# Designing a minibinder for a carboxymuconolactone decarboxylase family protein

The target is a carboxymuconolactone decarboxylase family protein from Alphaproteobacteria.

Target sequence: MTELYSKAAATNRERIAKLERLTGLPDTLDARQQALHDRIASGPRGRVAGPLALWLHSPELCERAQALGEHLRFNNVLPKALSEMTILIVSAHHRCDYEWHVHAQIAEREGLPADTIAAVKAGRKPDGLPEDADALYDFATGLLRDNAVSDAAYRGVAEHFGTAGVVELAALIGYYQIGAHTLNAVEFRIPGAPSPFGRYDGTG

Starting binder: QSEEEYEETFEEYGKYIVDENGEPFDLEDEEDLEILAQKFLEILKMYFPSALKDEEKIEKLFPLFLKAYEKAQERKRQ

The two are predicted to dock like this:
């Protein structure tokens, strides 16, 4: 045990010394960062993970992004399974390994069918979506791929979720793009996890 | 940082640590343990970077990580 750990630690210290990108939390937290970290950890998230750990390097950004994300994730007007499908659509569009790993698991627990998750991962529209999910898929992919929403997708989302749902869906799509961009910019991933989008290169 | 915080993090991320075939690493295999030690240190760097400054703490935390890893992989099979 001790010798094996000592060998692995020496190898990892060499890798860490060569890292050029952020890997997680700041090495030390000042008082402002610590207070924000503790507030997030005591809230519904339960911990500071993923993009929040990176955003904490900019506590002003982190505070505002945390507040918006908390609303969109835990208190938005969309059904939870459809919020998770939206997040997966964004994650697949940007090929964001971390967000895919975390949110595919959540989507499964929220009852999103395995075939739906697989289709979204492939960038393909799932077969047999209910009308609300169908409109939501076209709305999200319209914004991501075309920077536009068809009249049919707009009306479907507005009809099923109201104008609040239109605004919150658009915001949810945008918010998880901020997350995906942050994670992709630093090549953030879960150590030892397979890359669902083939982005794993052994760094980090 | 409480022992519970470490365990929760190790278990959460340990469930994703698999070999190229999607199988858990073997804690009886020295090469697999070296891989797990590398992933353990990466997780500490990500979420507990102050722990990396303390060799005594790292030595205490590694067995905790291995226990959490086994627990996470067992739960995933259920």
């Amino acid at each position: 045990m001790t010798e094996l750990y000592s060998k692995a630690a020496a190898t990892n210290r060499e890798r860490i010394a060569k890292l050029e990108r952020l890997t997680g939390l700041p090495d030390t937290l000042d008082a402002r960062q610590q207070a924000l970290h503790d507030r997030i950890a005591s809230g519904p998230r339960g911990r500071v993970a993923g993009p929040l750990a990176l955003w904490l390097h900019s506590p002003e950004l982190c505070e505002r992004a945390q507040a918006l994300g908390e609303h969109l994730r835990f208190n938005n007007v969309l059904p939870k399974a459809l919020s998770e499908m939206t997040i997966l659509i964004v994650s697949a569009h940007h090929r964001c390994d971390y967000e895919w790993h975390v949110h595919a698991q959540i989507a499964e627990r929220e009852g999103l069918p395995a075939d739906t998750i697989a289709a979204v991962k492939a960038g393909r529209k799932p077969d047999g979506l209910p009308e609300d999910a169908d409109a939501l898929y076209d709305f999200a992919t319209g914004l991501l791929r075309d920077n536009a929403v068809s009249d049919a997708a707009y009306r479907g989302v507005a009809e099923h979720f109201g104008t609040a749902g239109v605004v919150e869906l658009a915001a949810l799509i945008g918010y998880y793009q901020i997350g995906a961009h942050t994670l992709n910019a630093v090549e953030f991933r879960i150590p030892g996890a397979p890359s669902p989008f083939g982005r794993y290169d052994g760094t980090g | 940082q409480s022992e519970e915080e470490y365990e929760e993090t190790f278990e959460e991320y340990g469930k994703y640590i698999v070999d190229e075939n999607g199988e858990p690493f073997d804690l009886e295999d020295e090469e697999d343990l070296e891989i797990l030690a590398q992933k353990f240190l990466e997780i500490l760097k990500m979420y507990f970077p102050s722990a990396l400054k303390d060799e005594e703490k790292i030595e205490k935390l590694f067995p905790l990580f291995l226990k959490a890893y086994e627990k996470a992989q067992e739960r995933k099979r259920q």

All structures and binding effects here are computed, not measured, and may be mistaken.

## Trial 1: leucine 33 to tyrosine, glutamate 42 to aspartate, tyrosine 47 to arginine

Problem: In the starting baseline, binder Leu33 touches target Leu4, and binder Glu42 meets target Arg15 and Pro191. Binder Tyr47 lies against target Ala49 and Ala53, hydrogen-bonding to Gly50's backbone. How do these helix 2 mutations fare?

Solution: The predicted loss is large, with no reliable pose. Shortening the acid paired with target Arg15 or replacing the ring with a charge could each contribute.

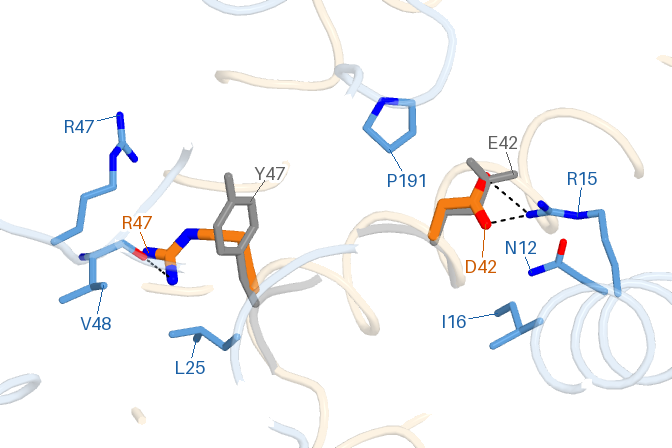
Tyrosine 47 to arginine and glutamate 42 to aspartate (old side chains gray, new orange), near target Arg15, Val48 and Pro191 (blue). Only one of the repeated predictions is pictured each time, with dashes for its possible hydrogen bonds; the text counts only contacts that most of the models share.

## Trial 2: isoleucine 58 to tryptophan

Problem: Binder Ile58, in helix 4, rests against target Tyr5. What does a bigger side chain do?

Solution: It is strongly disfavored by the calculation. The binder cannot be placed confidently, perhaps because tryptophan is too bulky here.

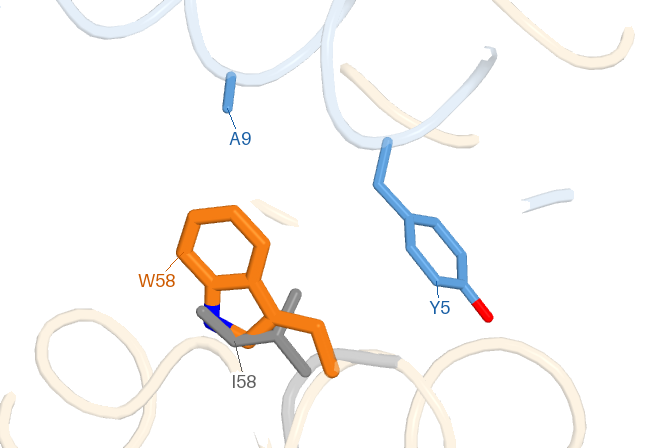
Isoleucine 58 to tryptophan, near target Tyr5 and Ala9.

## Trial 3: methionine 46 to glutamine

Problem: Binder Met46, in helix 2, touches target Phe188 and Pro191 and shares a backbone hydrogen bond with Leu25. How does an amide compare?

Solution: This is a predicted gain and becomes the baseline. Glutamine keeps those contacts and hydrogen-bonds to the backbone of target Arg189. It probably helps by combining similar length with a polar tip.

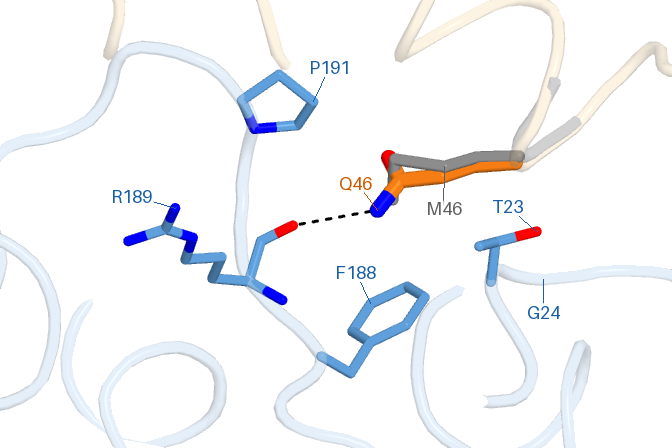
Methionine 46 to glutamine, beside target Phe188, Arg189 and Pro191.

## Trial 4: lysine 15 to glutamate, glutamate 42 to isoleucine, tyrosine 47 to histidine

Problem: Binder Lys15, in helix 1, hydrogen-bonds to target Gln105. Binder Glu42 touches target Pro191, and binder Tyr47 retains its starting contacts. What follows?

Solution: The variant is a far poorer predicted binder, lacking a dependable pose. Histidine may fall short of target Gly50, but no mutation is isolated.

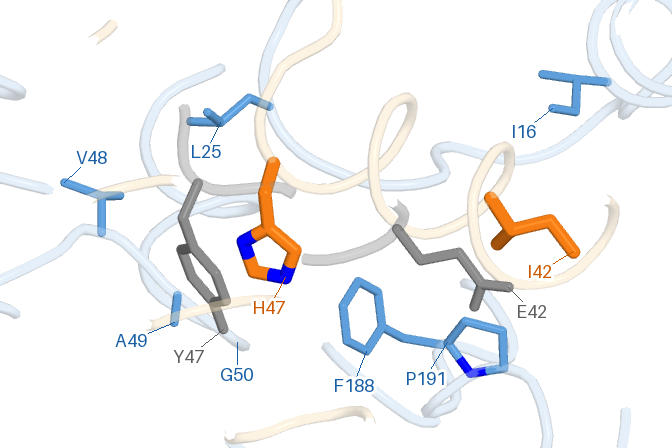
Tyrosine 47 to histidine and glutamate 42 to isoleucine, near target Ala49, Gly50 and Pro191.

## Trial 5: glutamate 42 to arginine, lysine 45 to methionine, serine 50 to asparagine

Problem: Binder Glu42 touches target Pro191. Binder Lys45 meets target Thr23 and forms a salt bridge with Asp27, which binder Ser50 grazes. What is the net effect?

Solution: The predicted effect is negative. Binder Arg42 still touches target Pro191, binder Met45 meets target Ile16 and Thr23, and binder Asn50 hydrogen-bonds to target Asp27's backbone. The lost salt bridge may outweigh these contacts.

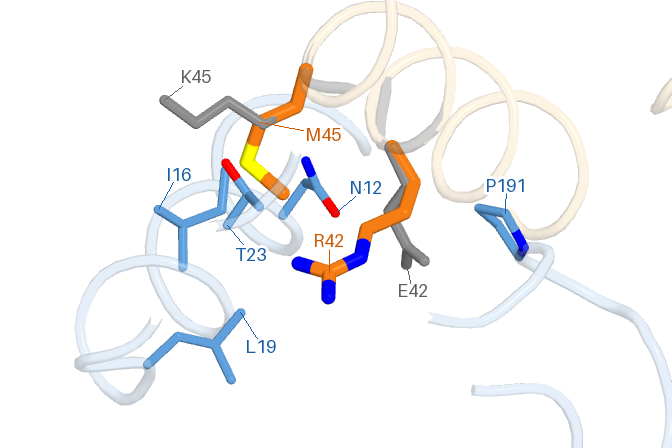
Lysine 45 to methionine and glutamate 42 to arginine, near target Ile16, Thr23 and Pro191.

## Trial 6: isoleucine 43 to tyrosine

Problem: Binder Ile43, in helix 2, sits against target Pro191. How does an aromatic ring compare?

Solution: It brings a predicted loss. Tyrosine only brushes the proline, suggesting that compact isoleucine fits better.

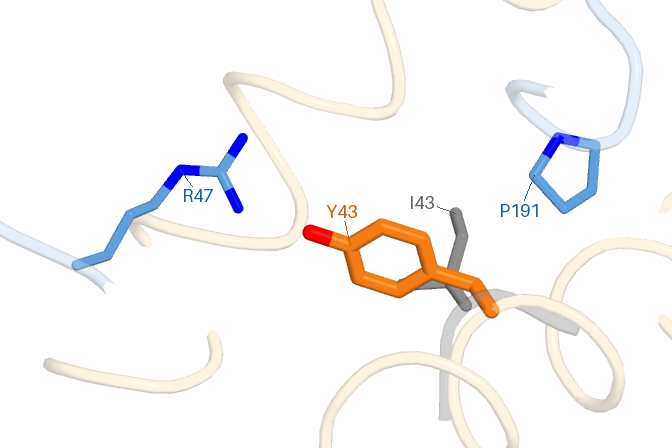
Isoleucine 43 to tyrosine, near target Arg47 and Pro191.

## Trial 7: tyrosine 13 to phenylalanine, isoleucine 17 to valine, glutamate 42 to tyrosine

Problem: Binder Tyr13, in helix 1, touches target Tyr98 and Ile190, hydrogen-bonding to the former. Binder loop residue Ile17 skims target Pro191 and Gly192, and binder Glu42 contacts that proline. What happens?

Solution: The set is disfavored by the calculation. Binder Val17 meets target Gly192, and binder Tyr42 reaches target Arg189, Pro191 and Gly204. However, binder Phe13 leaves both former partners, a possible cause.

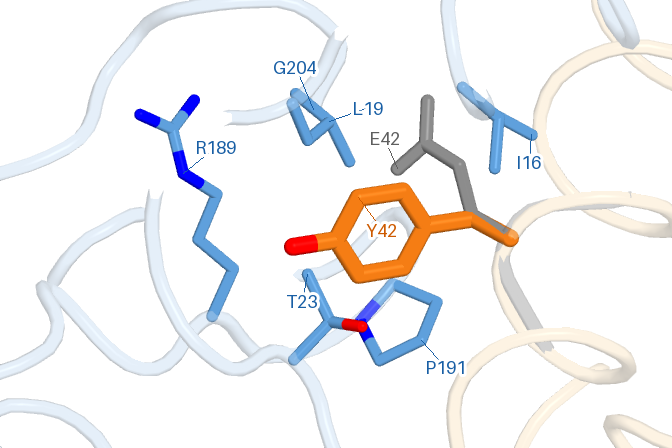
Glutamate 42 to tyrosine, near target Arg189, Pro191 and Gly204.

## Trial 8: threonine 9 to glutamine, glutamate 12 to glutamine, tyrosine 13 to aspartate

Problem: Binder Glu12 contacts target Arg47, which binder Thr9 grazes. Binder Tyr13 lies against target Tyr98 and Ile190. How do these helix 1 mutations fare?

Solution: A large predicted loss follows, with no trustworthy pose. Small, charged aspartate probably cannot replace the ring's packing, though the glutamines may contribute.

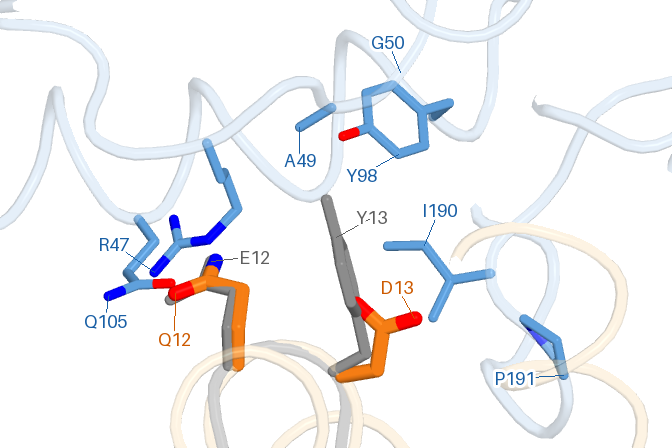
Tyrosine 13 to aspartate and glutamate 12 to glutamine, near target Arg47, Tyr98 and Ile190.

## Trial 9: tyrosine 16 to threonine

Problem: Binder Tyr16, in helix 1, covers target His101 and Ile190, hydrogen-bonding to Gln105 and His101's backbone. What does a smaller hydroxyl-bearing residue do?

Solution: The predicted effect is strongly negative, and placement becomes uncertain. Threonine likely lacks the ring's reach and packing surface.

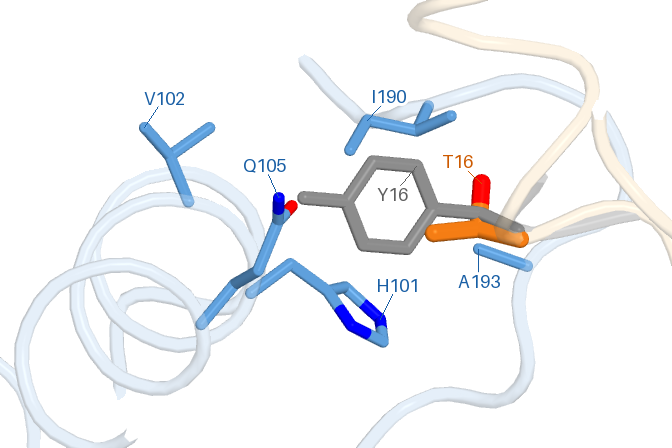
Tyrosine 16 to threonine, near target His101, Gln105 and Ile190.

## Trial 10: tyrosine 16 to phenylalanine, alanine 37 to glutamate, glutamate 55 to aspartate

Problem: Binder Tyr16 has the contacts just described, while binder Ala37 (helix 2) and Glu55 (helix 4) have no steady ones. What results?

Solution: The combination is favored by the calculation and becomes the baseline. Binder Phe16 loses the hydrogen bonds but touches target His101, Gln105, Ile190 and Ala193. Binder Glu37 meets target Tyr5, Ala8 and Ala9, and binder Asp55 forms a salt bridge with target Arg13. Any of these could help.

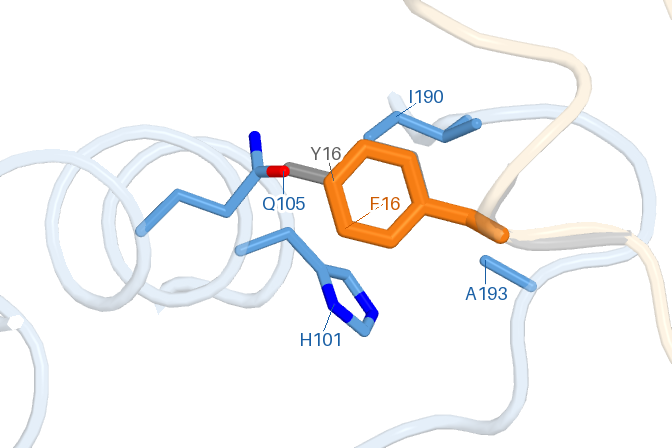
Tyrosine 16 to phenylalanine, among target His101, Gln105, Ile190 and Ala193.

## Trial 11: glutamine 38 to glutamate, glutamate 42 to methionine, serine 50 to proline

Problem: Binder Gln38 touches target Asn12 and Arg15. Binder Glu42 pairs with that arginine and touches target Pro191, while binder Ser50 grazes target Asp27. How does the trio fare?

Solution: This better predicted binder becomes the baseline. Binder Glu38 takes over the salt bridge, binder Met42 contacts target Ile16, Leu19, Thr23 and Pro191, and binder Pro50 remains peripheral. Moving the charge plausibly frees position 42 to cover a largely nonpolar patch.

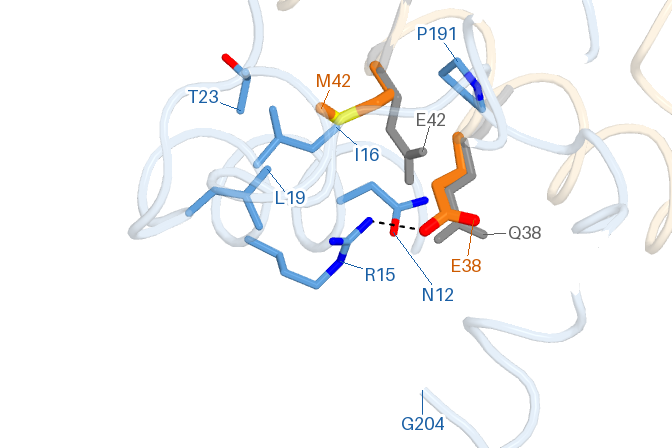
Glutamate 42 to methionine and glutamine 38 to glutamate, near target Arg15, Ile16 and Leu19.

## Trial 12: lysine 39 to isoleucine

Problem: Binder Lys39, in helix 2, lies along target Pro191 and Gly192. Does its charge matter?

Solution: The predicted effect is neutral, so lysine stays. Isoleucine touches the same residues, suggesting that packing matters more than charge.

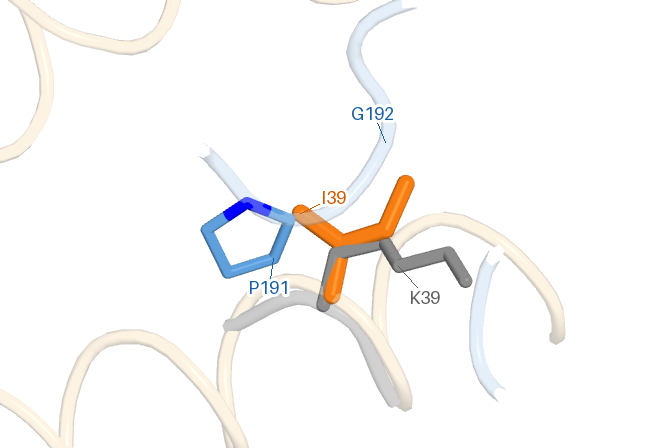
Lysine 39 to isoleucine, beside target Pro191 and Gly192.

## Trial 13: phenylalanine 40 to leucine, leucine 52 to alanine, proline 63 to asparagine

Problem: The backbone of binder Leu52, in helix 3, hydrogen-bonds to target Arg13. Binder Phe40 and Pro63 lack steady target contacts. What happens?

Solution: The result is a predicted loss. Binder Ala52 loses that bond, Leu40 stays off the interface, and Asn63 merely brushes target Met1. Smaller side chains may also loosen the binder's core.

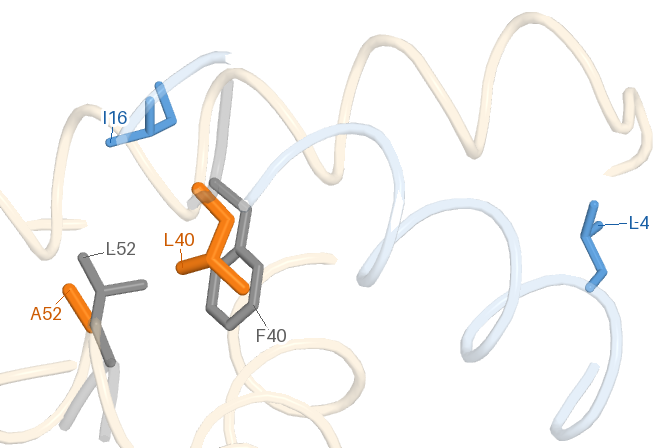
Leucine 52 to alanine and phenylalanine 40 to leucine, with target Leu4 and Ile16.

## Trial 14: glutamate 34 to aspartate, methionine 42 to valine, lysine 45 to methionine

Problem: Binder Glu34 grazes target Ala8, binder Met42 covers the nonpolar patch, and binder Lys45 pairs with target Asp27. How do these helix 2 mutations compare?

Solution: They give a poorer predicted binder. Binder Asp34 settles against target Ala8, but binder Val42 misses target Leu19 and Thr23. Binder Met45 gains that leucine while giving up the salt bridge. Either loss could be responsible.

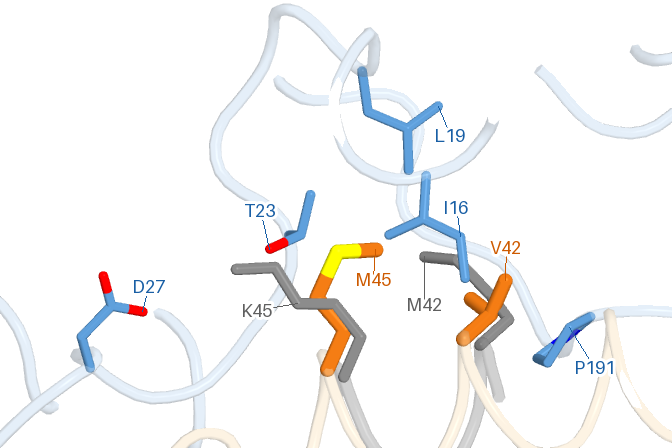
Lysine 45 to methionine and methionine 42 to valine, near target Leu19, Thr23 and Asp27.

## Trial 15: tyrosine 13 to phenylalanine

Problem: Binder Tyr13 hydrogen-bonds to target Tyr98 and touches both it and Ile190. What does removing only the hydroxyl do?

Solution: Predicted binding is essentially unchanged, and tyrosine stays. Phenylalanine keeps both packing partners, so the hydrogen bond seems dispensable in this baseline.

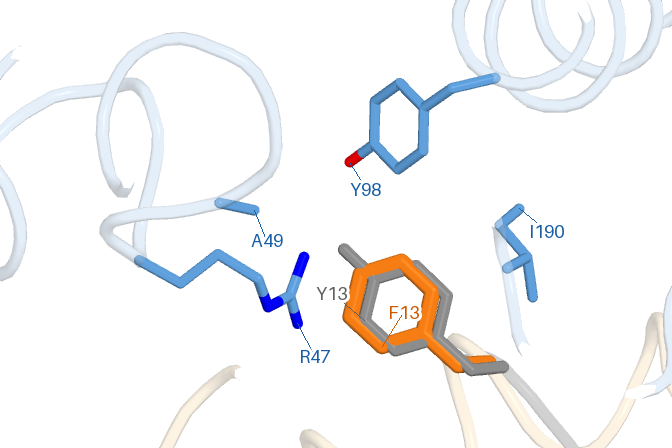
Tyrosine 13 to phenylalanine, beside target Tyr98 and Ile190.

## Trial 16: phenylalanine 16 to tyrosine, tyrosine 47 to phenylalanine, lysine 53 to asparagine

Problem: Binder Phe16 touches target His101, Gln105 and Ile190. Binder Tyr47 meets target Ala49 and hydrogen-bonds to Gly50, while binder Lys53 skims target Arg13. What follows?

Solution: The predicted effect is negative. Binder Tyr16 regains a hydrogen bond to target Gln105 and binder Asn53 remains marginal, but binder Phe47 cannot bond to target Gly50. That may explain the result, as may packing lost by binder Tyr13.

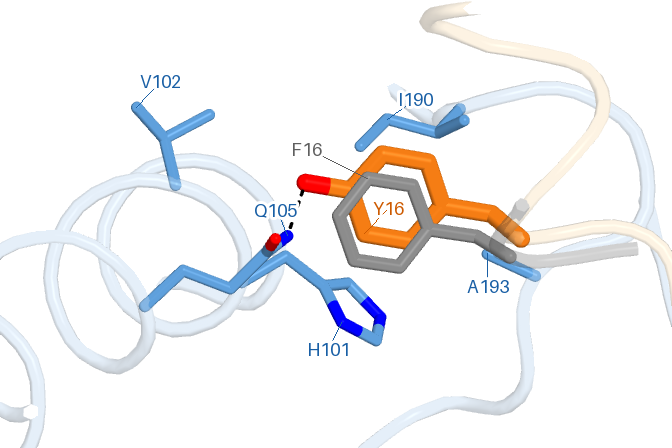
Phenylalanine 16 to tyrosine, near target His101, Gln105 and Ile190.

## What this target wants from a binder

The best design comes from trial 11, carries the mutations of trials 3, 10 and 11, and is a far better predicted binder than the start.

Final binder: QSEEEYEETFEEYGKFIVDENGEPFDLEDEEDLEILEEKFLMILKQYFPPALKDDEKIEKLFPLFLKAYEKAQERKRQ

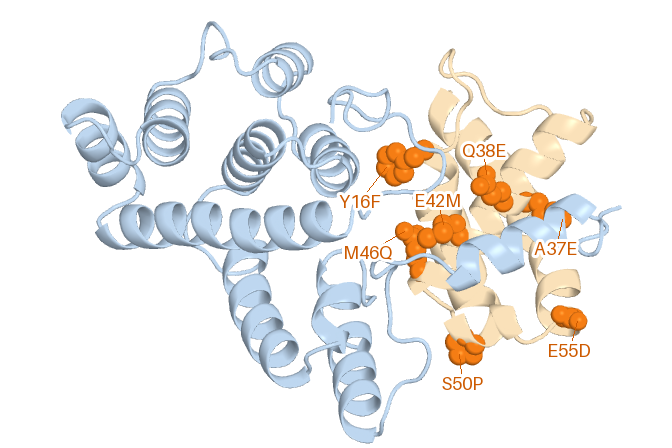
The final complex, with the target pale blue, the binder pale orange and mutated side chains as orange spheres.

The predictions favor surrounding the target loop from Phe188 to Pro194. The binder does this with aromatic rings at 13 and 16, whose hydroxyls appear optional, isoleucine at 43 and glutamine at 46. Binder position 39 accepts lysine or isoleucine.

From combined mutations, and so less certainly, they favor binder Met42 on the nonpolar patch and Tyr47 bonded to target Gly50. The same holds for binder Glu38, Lys45 and Asp55, opposite target Arg15, Asp27 and Arg13 respectively.

They disfavor binder tyrosine at 43, tryptophan at 58 and threonine at 16, along with combinations that remove the ring at 13 or replace Lys45, Tyr47 or Leu52.